# Side-chain replacements in a minibinder against a site-specific integrase

The target is a site-specific integrase from Gammaproteobacteria.

Target sequence: MPRVKILETDDVQELVNQNSAPPNGKRDCCLIMSALLWGLTMSEMSLLSLEDVMGKHGVFYRIWTLPASIAYNGIARELRTEDHLLMFLEPYMDWVVKHKFQRSNLHTYRQRKPESPFFLNDSGEGYAMSPRVKGGSDYQPRSMNDKFRKMVAKTSLQGVTPTTFRDSWVKAMYEAGCGYSDLQAVSGIRSKATLSKKVKPTERDLEAVFKTVYNRVKFPKG

Starting binder: SEKEKKEEYEKAAEEVAKLLLEELKKLAKEKKESDDKEDKEDFLDKIDFVKEMLKDIKDSGTPEGELAAKDIDVLEKIEEMMQ

Computed backbone of the complex, before any changes:
């Protein structure tokens, strides 16, 4: 099977279909569609709080700010929650309420803690961040990456990573007529050169280096 | 002989690890020095994905598993360099 570099409509449908089964399908489909329609990185998905996307009266903001404190590059940006995503966010909140996760004694935020991680695992906790290397300052969204890997593994799709979701979102926005300035604003990508690579991905990558190196070394047959 | 084939395989595996480290250092330097953190984060995401795939192969108990372990070691060195 050829490697999927951009998720097309049928690919997204397969992802949703293969991850829609109870008891957690509402949460899983929300993870998939939030990555595709907000364009969030996995670290941003892991660190997002309920109050970032929802007002105190329990209504999702139509326009919201990804705080600088959780943005992958440390720069806040405005994002929009369109009706298509709301169709997945609302069933997800039903799932949270049904499982009684992150309850508050106050009536605000649908009786959930406003500081709650927005995306919750099967135990009702956020998806943990872990150091990339021992003692290092960079953290990786290991739990969220693992969750996405498992969801992709239920499909026929080959080579799909979290970057595939963000690249697919950038390309979809570009194909819908979004100019580079607007793409920079919603993605946080500062460099037009970097953004151009996502809409026209011709740059040498990790896979190409592996292929080149393995082609230069002869292994014994057997 | 089986011993000779094993030694040749291990020598090839060591050569791959050496060349892979050399080439990935060049790519990592480019990504680290980029004006945009997106390039660094995309690179690290791909490293993480490849490491997880290799862990599944590593646990298979095959000669490919030993090669995968060496590739994981290389990728971890690259991650450390990216700090």
């Amino acid at each position: 099977m050829p490697r999927v570099k951009i998720l097309e409509t049928d690919d997204v449908q397969e992802l949703v279909n293969q991850n829609s089964a109870p008891p957690n399908g509402k949460r899983d489909c929300c993870l998939i569609m939030s990555a595709l329609l907000w364009g969030l990185t996995m670290s941003e998905m892991s660190l997002l709080s309920l109050e970032d996307v929802m007002g105190k009266h329990g209504v999702f903001y139509r326009i919201w700010t990804l705080p600088a404190s959780i943005a992958y590059n440390g720069i806040a940006r405005e994002l929009r929650t369109e009706d298509h995503l709301l169709m997945f966010l609302e069933p997800y909140m039903d799932w949270v309420v049904k499982h009684k996760f992150q309850r508050s004694n106050l009536h605000t935020y649908r009786q959930r803690k406003p500081e709650s991680p927005f995306f919750l695992n099967d135990s009702g906790e956020g998806y943990a961040m872990s150091p990339r290397v021992k003692g290092g300052s960079d953290y990786q969204p290991r739990s969220m990456n693992d969750k996405f890997r498992k969801m992709v593994a239920k499909t026929s799709l080959q080579g799909v990573t979290p970057t595939t979701f963000r690249d697919s979102w950038v390309k979809a926005m570009y194909e819908a007529g979004c100019g580079y300035s607007d793409l920079q604003a919603v993605s946080g990508i500062r460099s037009k050169a970097t953004l151009s690579k996502k809409v026209k991905p011709t740059e040498r990558d990790l896979e190409a280096v592996f292929k080149t190196v393995y082609n230069r070394v002869k292994f014994p047959k057997g | 002989s089986e011993k000779e084939k094993k030694e040749e395989y291990e020598k090839a595996a060591e050569e791959v690890a050496k060349l892979l480290l050399e080439e990935l250092k060049k790519l990592a330097k480019e990504k680290k020095e980029s004006d945009d953190k997106e390039d660094k984060e995309d690179f690290l995401d791909k490293i993480d994905f490849v490491k997880e795939m290799l862990k599944d192969i590593k646990d298979s108990g095959t000669p490919e598993g030993e090669l995968a372990a060496k590739d994981i070691d290389v990728l971890e060195k690259i991650e450390e360099m990216m700090q």

All structures and effects on binding described here are computed rather than measured.

## 1. Y9R + V16I + D36L

In the binder's first helix, Y9 rests on target F219 and P220, and V16 on target V213, Y214, V217 and F219. Binder loop residue D36 hydrogen-bonds to the target backbone at R190 and S191.

These replacements sharply reduce predicted affinity. No reliable pose emerges, so the loss cannot be assigned to any one of them.

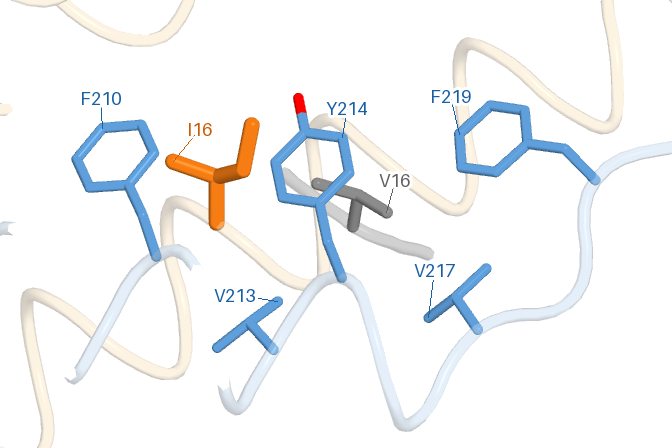
V16I overlaid on the earlier pose near target V213, Y214, V217 and F219, with the old side chain gray, the new one orange and target residues blue. Dashes in these pictures mark polar contacts in a single prediction; the text goes by what most predictions agree on, which may be fewer bonds.

## 2. L24I + E38D + F49M

Binder L24, in helix 1, touches target L206 and V209. In helix 2, E38 forms salt bridges with target R166 and K198 and a hydrogen bond with Y72, while F49 covers target G159 and T161.

The model suggests that affinity falls far below that of the working design, and it finds no dependable pose. A shorter acid at 38 may not reach its partners, but that change is not isolated.

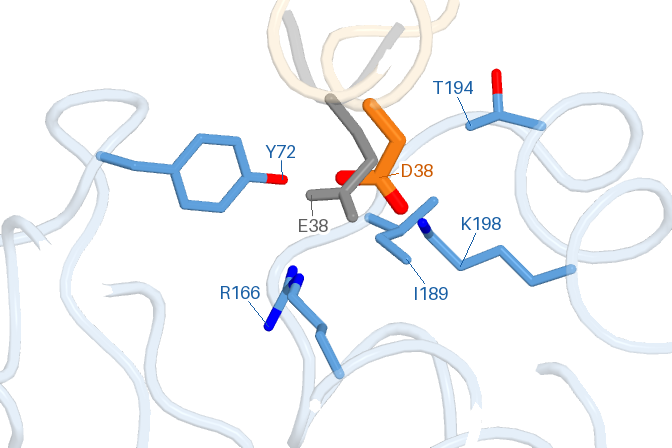
E38D overlaid on the earlier pose, with target Y72, R166 and K198.

## 3. E8W + E38Q + E52Q

Binder E8 touches target P220, E38 pairs with target R166 and K198, and E52 pairs with target R149.

The computed outcome is strongly negative for binding. W8 gains contact with target K218 and F219, but Q38 touches only target T41, and Q52 has no lasting partner. The lost salt bridges probably outweigh the added aromatic surface.

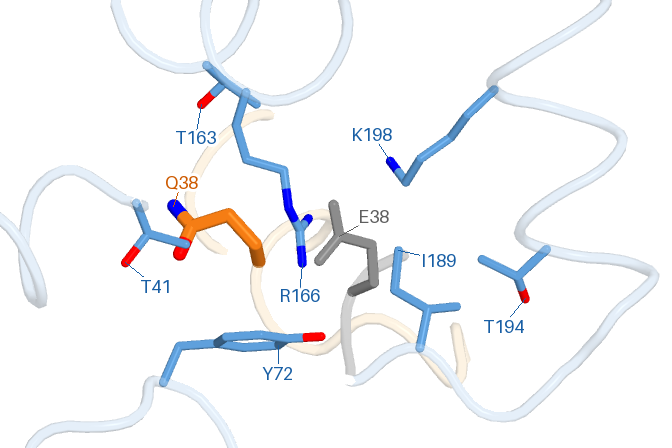
E38Q with target T41, Y72, R166 and K198.

## 4. E52D

Binder E52, in helix 2, lies against target R149 and forms a salt bridge with it.

The mutant's predicted grip is about as tight as before. D52 keeps the bridge, and binder D48 joins it, suggesting that either length of acid can serve here. The replacement is not kept.

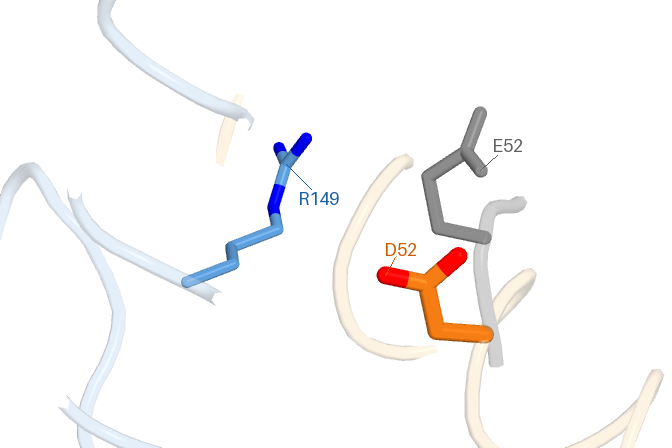
E52D beside target R149.

## 5. F49L

The ring of binder F49 sits over G159 and T161 in a target loop.

In simulations of the complex, this mutant is predicted to bind more favorably, and it becomes the working design. L49 retains contact with target G159, while binder D35 takes over from D36 at target S191 and hydrogen-bonds to T194. The smaller side chain may let helix 2 settle differently, though the contacts do not establish a cause.

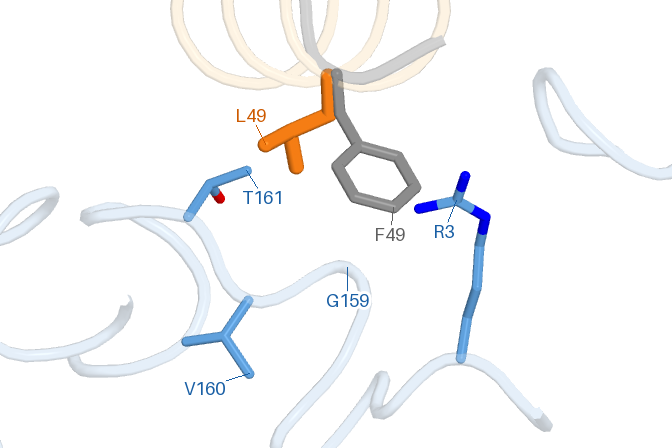
F49L near target G159 and T161, with the old binder overlaid on the new pose.

## 6. K31M + E38K + K46I

In the new working design, binder K31 pairs with target E203, E38 touches target T41 and R166, and K46 touches target T161.

The predicted interaction suffers badly, leaving no trustworthy pose. A lysine at 38 facing target R166 is a plausible cause, although the other replacements may contribute.

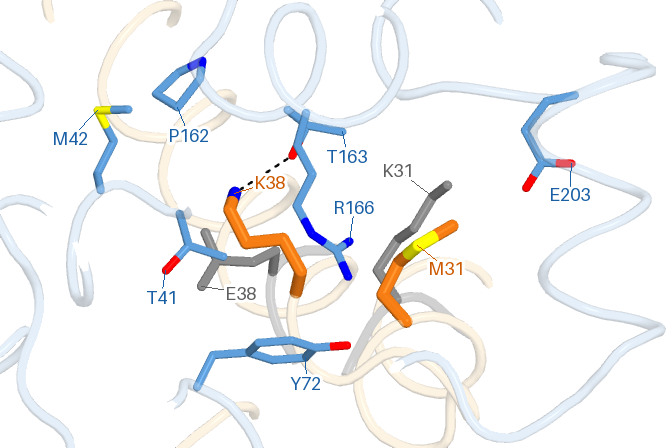
E38K and K31M, with target T41, R166 and E203.

## 7. E38K

Here the charge of binder E38, next to target T41 and R166, is reversed on its own.

The replacement greatly reduces predicted affinity. K38 only grazes target T163, and binder D45 loses its packing against target T161. Repulsion from target R166 is a likely reason, and this change alone would suffice to explain the previous mutant's loss.

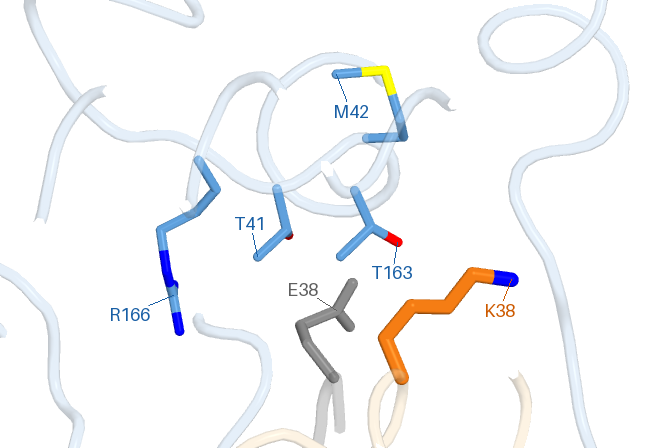
E38K with target T41, T163 and R166.

## 8. E79D

Binder E79, in helix 3, makes no persistent contact with the target.

The model suggests that shortening it leaves affinity much lower. D79 also has no target partner, while binder D35 loses its hydrogen bond to target T194 and binder D71 leaves target F210. Aspartate favors helices less than glutamate does, so the effect could be indirect, but the local contacts do not explain it.

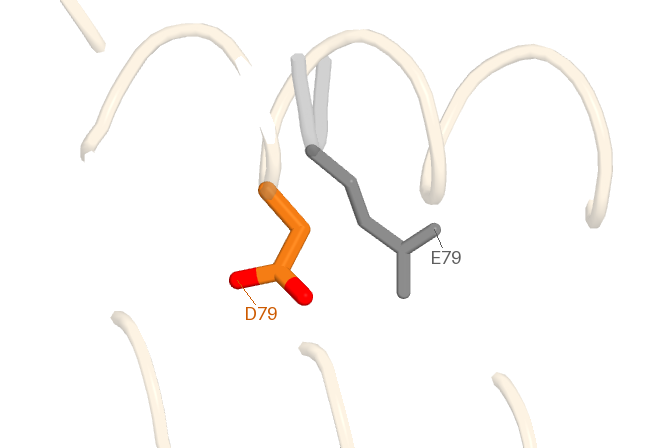
E79D, with no target residue close enough to draw.

## 9. Y9F + L24Y + E41Q

Binder Y9 touches target F219 and P220, L24 touches target L206 and V209, and E41 forms a salt bridge with target R132.

Against the working design, the computed result is strongly unfavorable, with no credible pose. Crowding by tyrosine at 24 and the loss of charge at 41 are both possible causes.

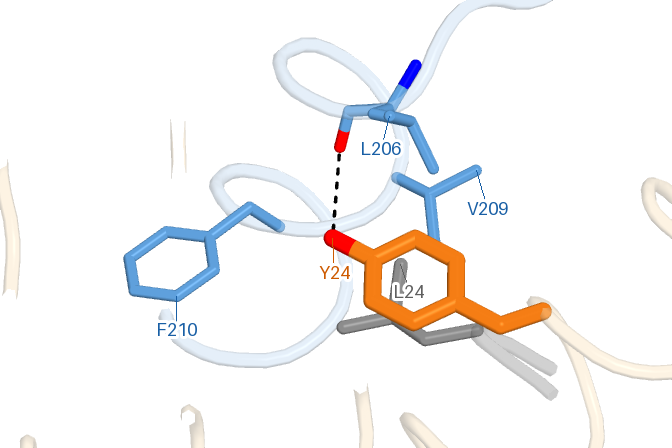
L24Y with target L206, V209 and F210.

## 10. K46Q + E52D + Q83D

In the working design, binder K46 touches target T161, E52 has no stable partner, and the terminal Q83 just brushes target R132.

The predicted grip is tighter, and all three replacements are carried forward. Q46 lies against target R204 and L206 and hydrogen-bonds to the L206 backbone. D52 restores the salt bridge to target R149. D83 touches target V133 and G136 and hydrogen-bonds to the backbone of D138, despite their like charges.

A neutral amide may suit the neighborhood of target R204 better than lysine does. No single replacement can be credited, however, and E52D alone was neutral in the starting design.

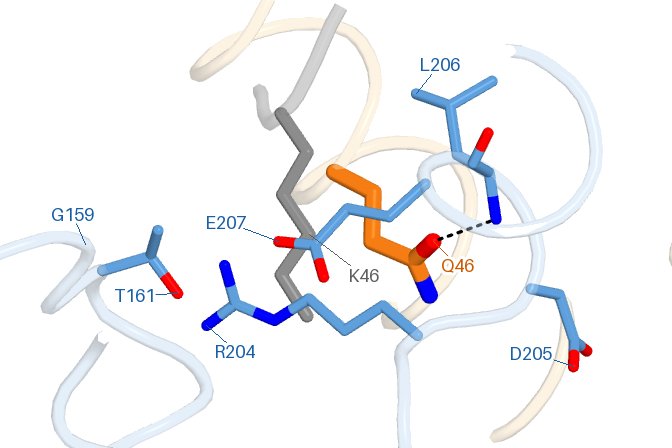
K46Q with target T161, R204 and L206.

## 11. K5I + A12T + L49F

Binder K5 skims target P220 and K221, A12 touches target F219, and L49 now touches both G159 and T161 of the target.

This mutant is predicted to bind about as favorably as the working design, which is retained. I5 reaches target G222, T12 adds target V217, and F49 covers the same residues as leucine. Leucine's earlier advantage may depend on context, or the other replacements may offset its removal.

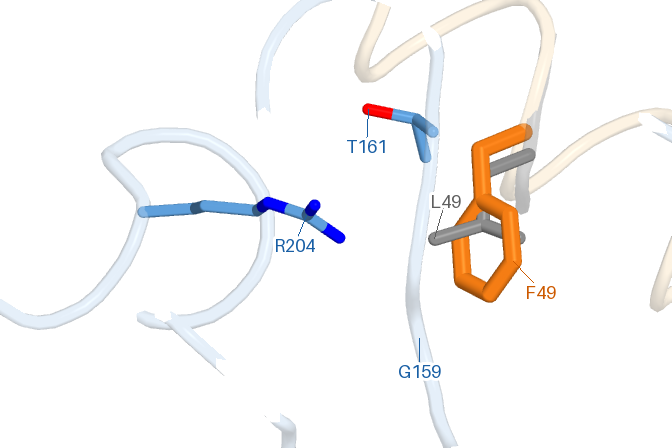
L49F with target G159, T161 and R204.

## 12. D42Y

Binder D42, in helix 2, forms a salt bridge with target K198 while lying near the like-charged target D167.

The modelled interaction suffers severely. Y42 touches and hydrogen-bonds to target R204, but the K198 bridge is gone, and binder D36 loses contacts with target Y72, I189 and R190. A small acid seems to suit this site better than a bulky ring, even with target D167 nearby.

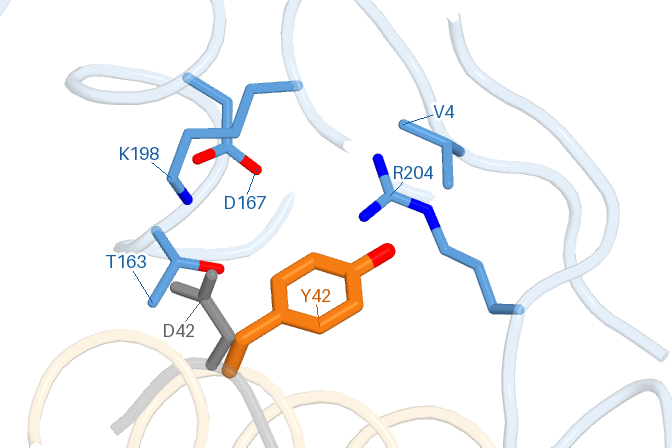
D42Y with target D167, K198 and R204.

## 13. D56A

Binder D56, farther along helix 2, has no regular partner on the target.

The replacement is essentially neutral for predicted affinity and is not kept. A56 likewise stays clear of the target, consistent with a position that contributes little to recognition.

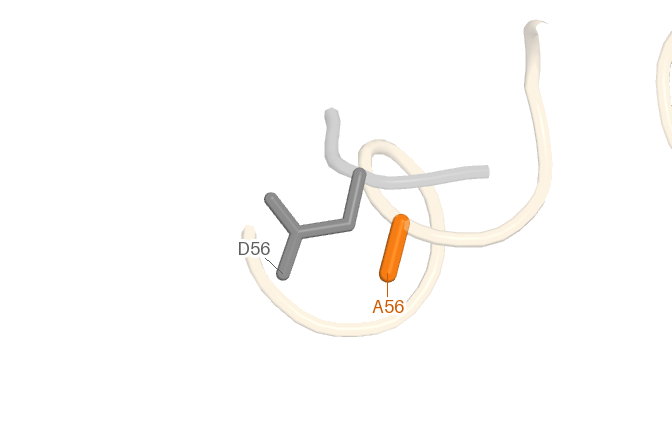
D56A, with no target residue within drawing range.

## 14. D45K

Binder D45 hydrogen-bonds to target T161 and T163, including the T163 backbone.

The model suggests that lysine leaves affinity far lower. K45 loses these bonds and makes only glancing contact with target N145. A short carboxylate can accept hydrogen bonds from threonine hydroxyls and backbone amides, a role that a long, positive donor probably cannot fill.

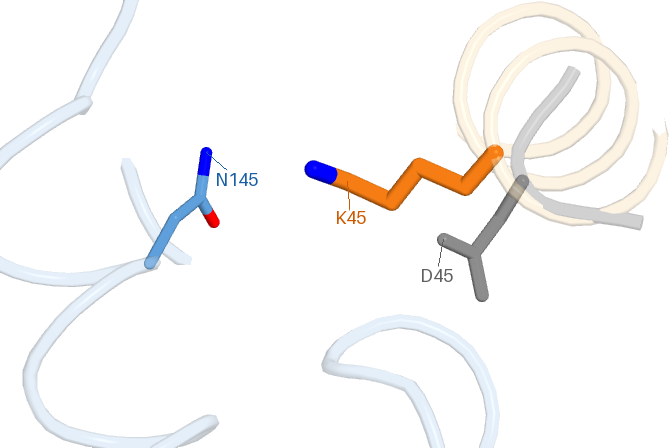
D45K near target N145, with the old binder overlaid on the new pose.

## 15. L75F

Binder L75, in helix 3, rests against target F210.

The computed effect on binding is strongly negative. F75 keeps that contact and adds target L206, yet distant binder D36 exchanges its partners for target S191 and T194. The larger ring may push the binder out of register, so that extra hydrophobic contact brings no gain.

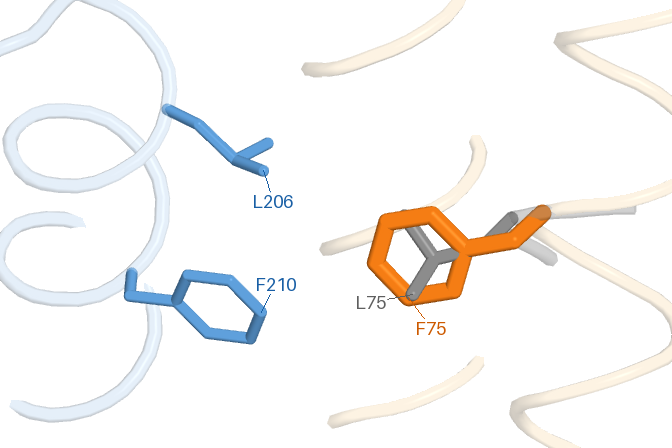
L75F with target L206 and F210.

## 16. V16N

Binder V16 nestles among target V213, Y214, V217 and F219.

The mutant's predicted grip is much looser. N16 still touches target V217 and F219 but loses V213 and Y214. The likely cost is placing a polar amide in a hydrophobic patch that offers it no hydrogen bond.

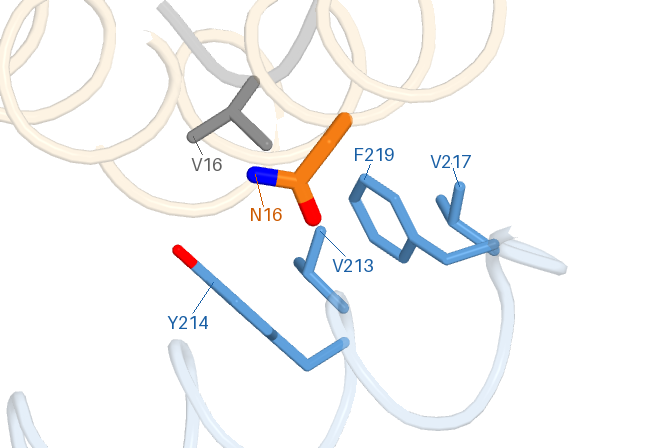
V16N with target V213, Y214, V217 and F219.

## 17. Y9F + E38Y + L44I

Binder Y9 touches target F219 and P220, E38 again bridges target R166 and K198, and L44 touches target R132.

In simulations, this mutant is predicted to bind far less favorably. F9 and I44 preserve their predecessors' contacts. Y38 hydrogen-bonds to target D167 but cannot form the salt bridges. That makes position 38 the leading suspect, in keeping with its earlier mutants, though it is not isolated here.

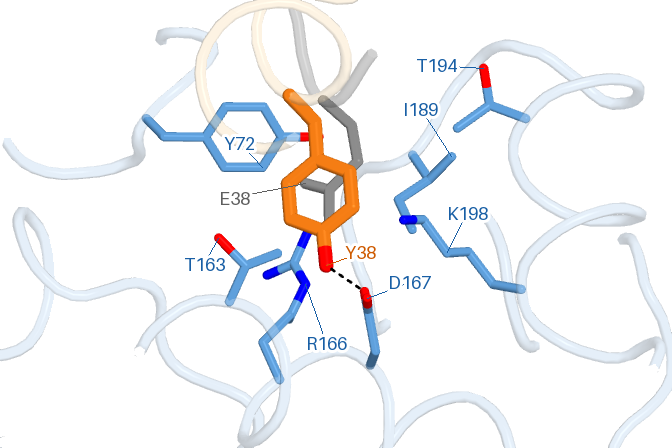
E38Y with target Y72, R166, D167 and K198.

## 18. K5A + L24R + D42S

Binder K5 lightly touches target P220 and K221, L24 meets target L206 and V209, and D42 pairs with target K198.

The predicted interaction suffers heavily, and no convincing pose is found. Arginine at 24 would bring charge into a hydrophobic contact, and serine at 42 would give up a salt bridge. Either could be responsible.

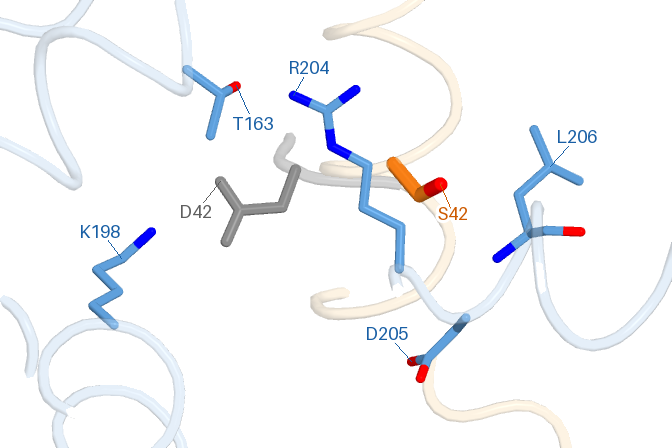
D42S overlaid on the earlier pose, with target T163, K198 and R204.

## The final design and what the target wants

The best design is mutant 10, which carries K46Q + F49L + E52D + Q83D and is predicted to bind better than the starting binder, with a confidently modelled interface.

Final binder: SEKEKKEEYEKAAEEVAKLLLEELKKLAKEKKESDDKEDKEDFLDQIDLVKDMLKDIKDSGTPEGELAAKDIDVLEKIEEMMD

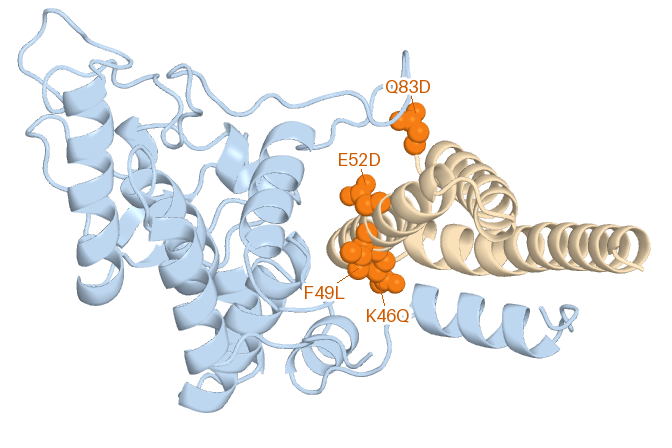
The final complex, with the target pale blue, the binder pale orange and side chains that differ from the start as orange spheres.

The predictions favor a close-fitting nonpolar surface against the target's hydrophobic residues from L206 to P220. Binder Y9, A12, V16, L20, L24, V50, L67 and L75 provide it. Both polarity at 16 and extra bulk at 75 are disfavored.

They also favor acids along helix 2: E38 for target R166 and K198, D42 for target K198, and D45 for the hydrogen-bond donors of target T161 and T163. Lysine at 38 or 45 and tyrosine at 42 each carry a large predicted cost, and every mutant altering E38 fares much worse, even the one containing aspartate.

The interface is more permissive at binder 52, where either acid can pair with target R149, and at 49, where leucine is favored but phenylalanine can be accommodated. Q46 and D83 add hydrogen bonds to the target backbone, with support only as part of a combination. The predictions argue against trading established charge pairs for larger side chains, and against assuming that a position outside the interface is free to change: D56A is tolerated, but E79D is not.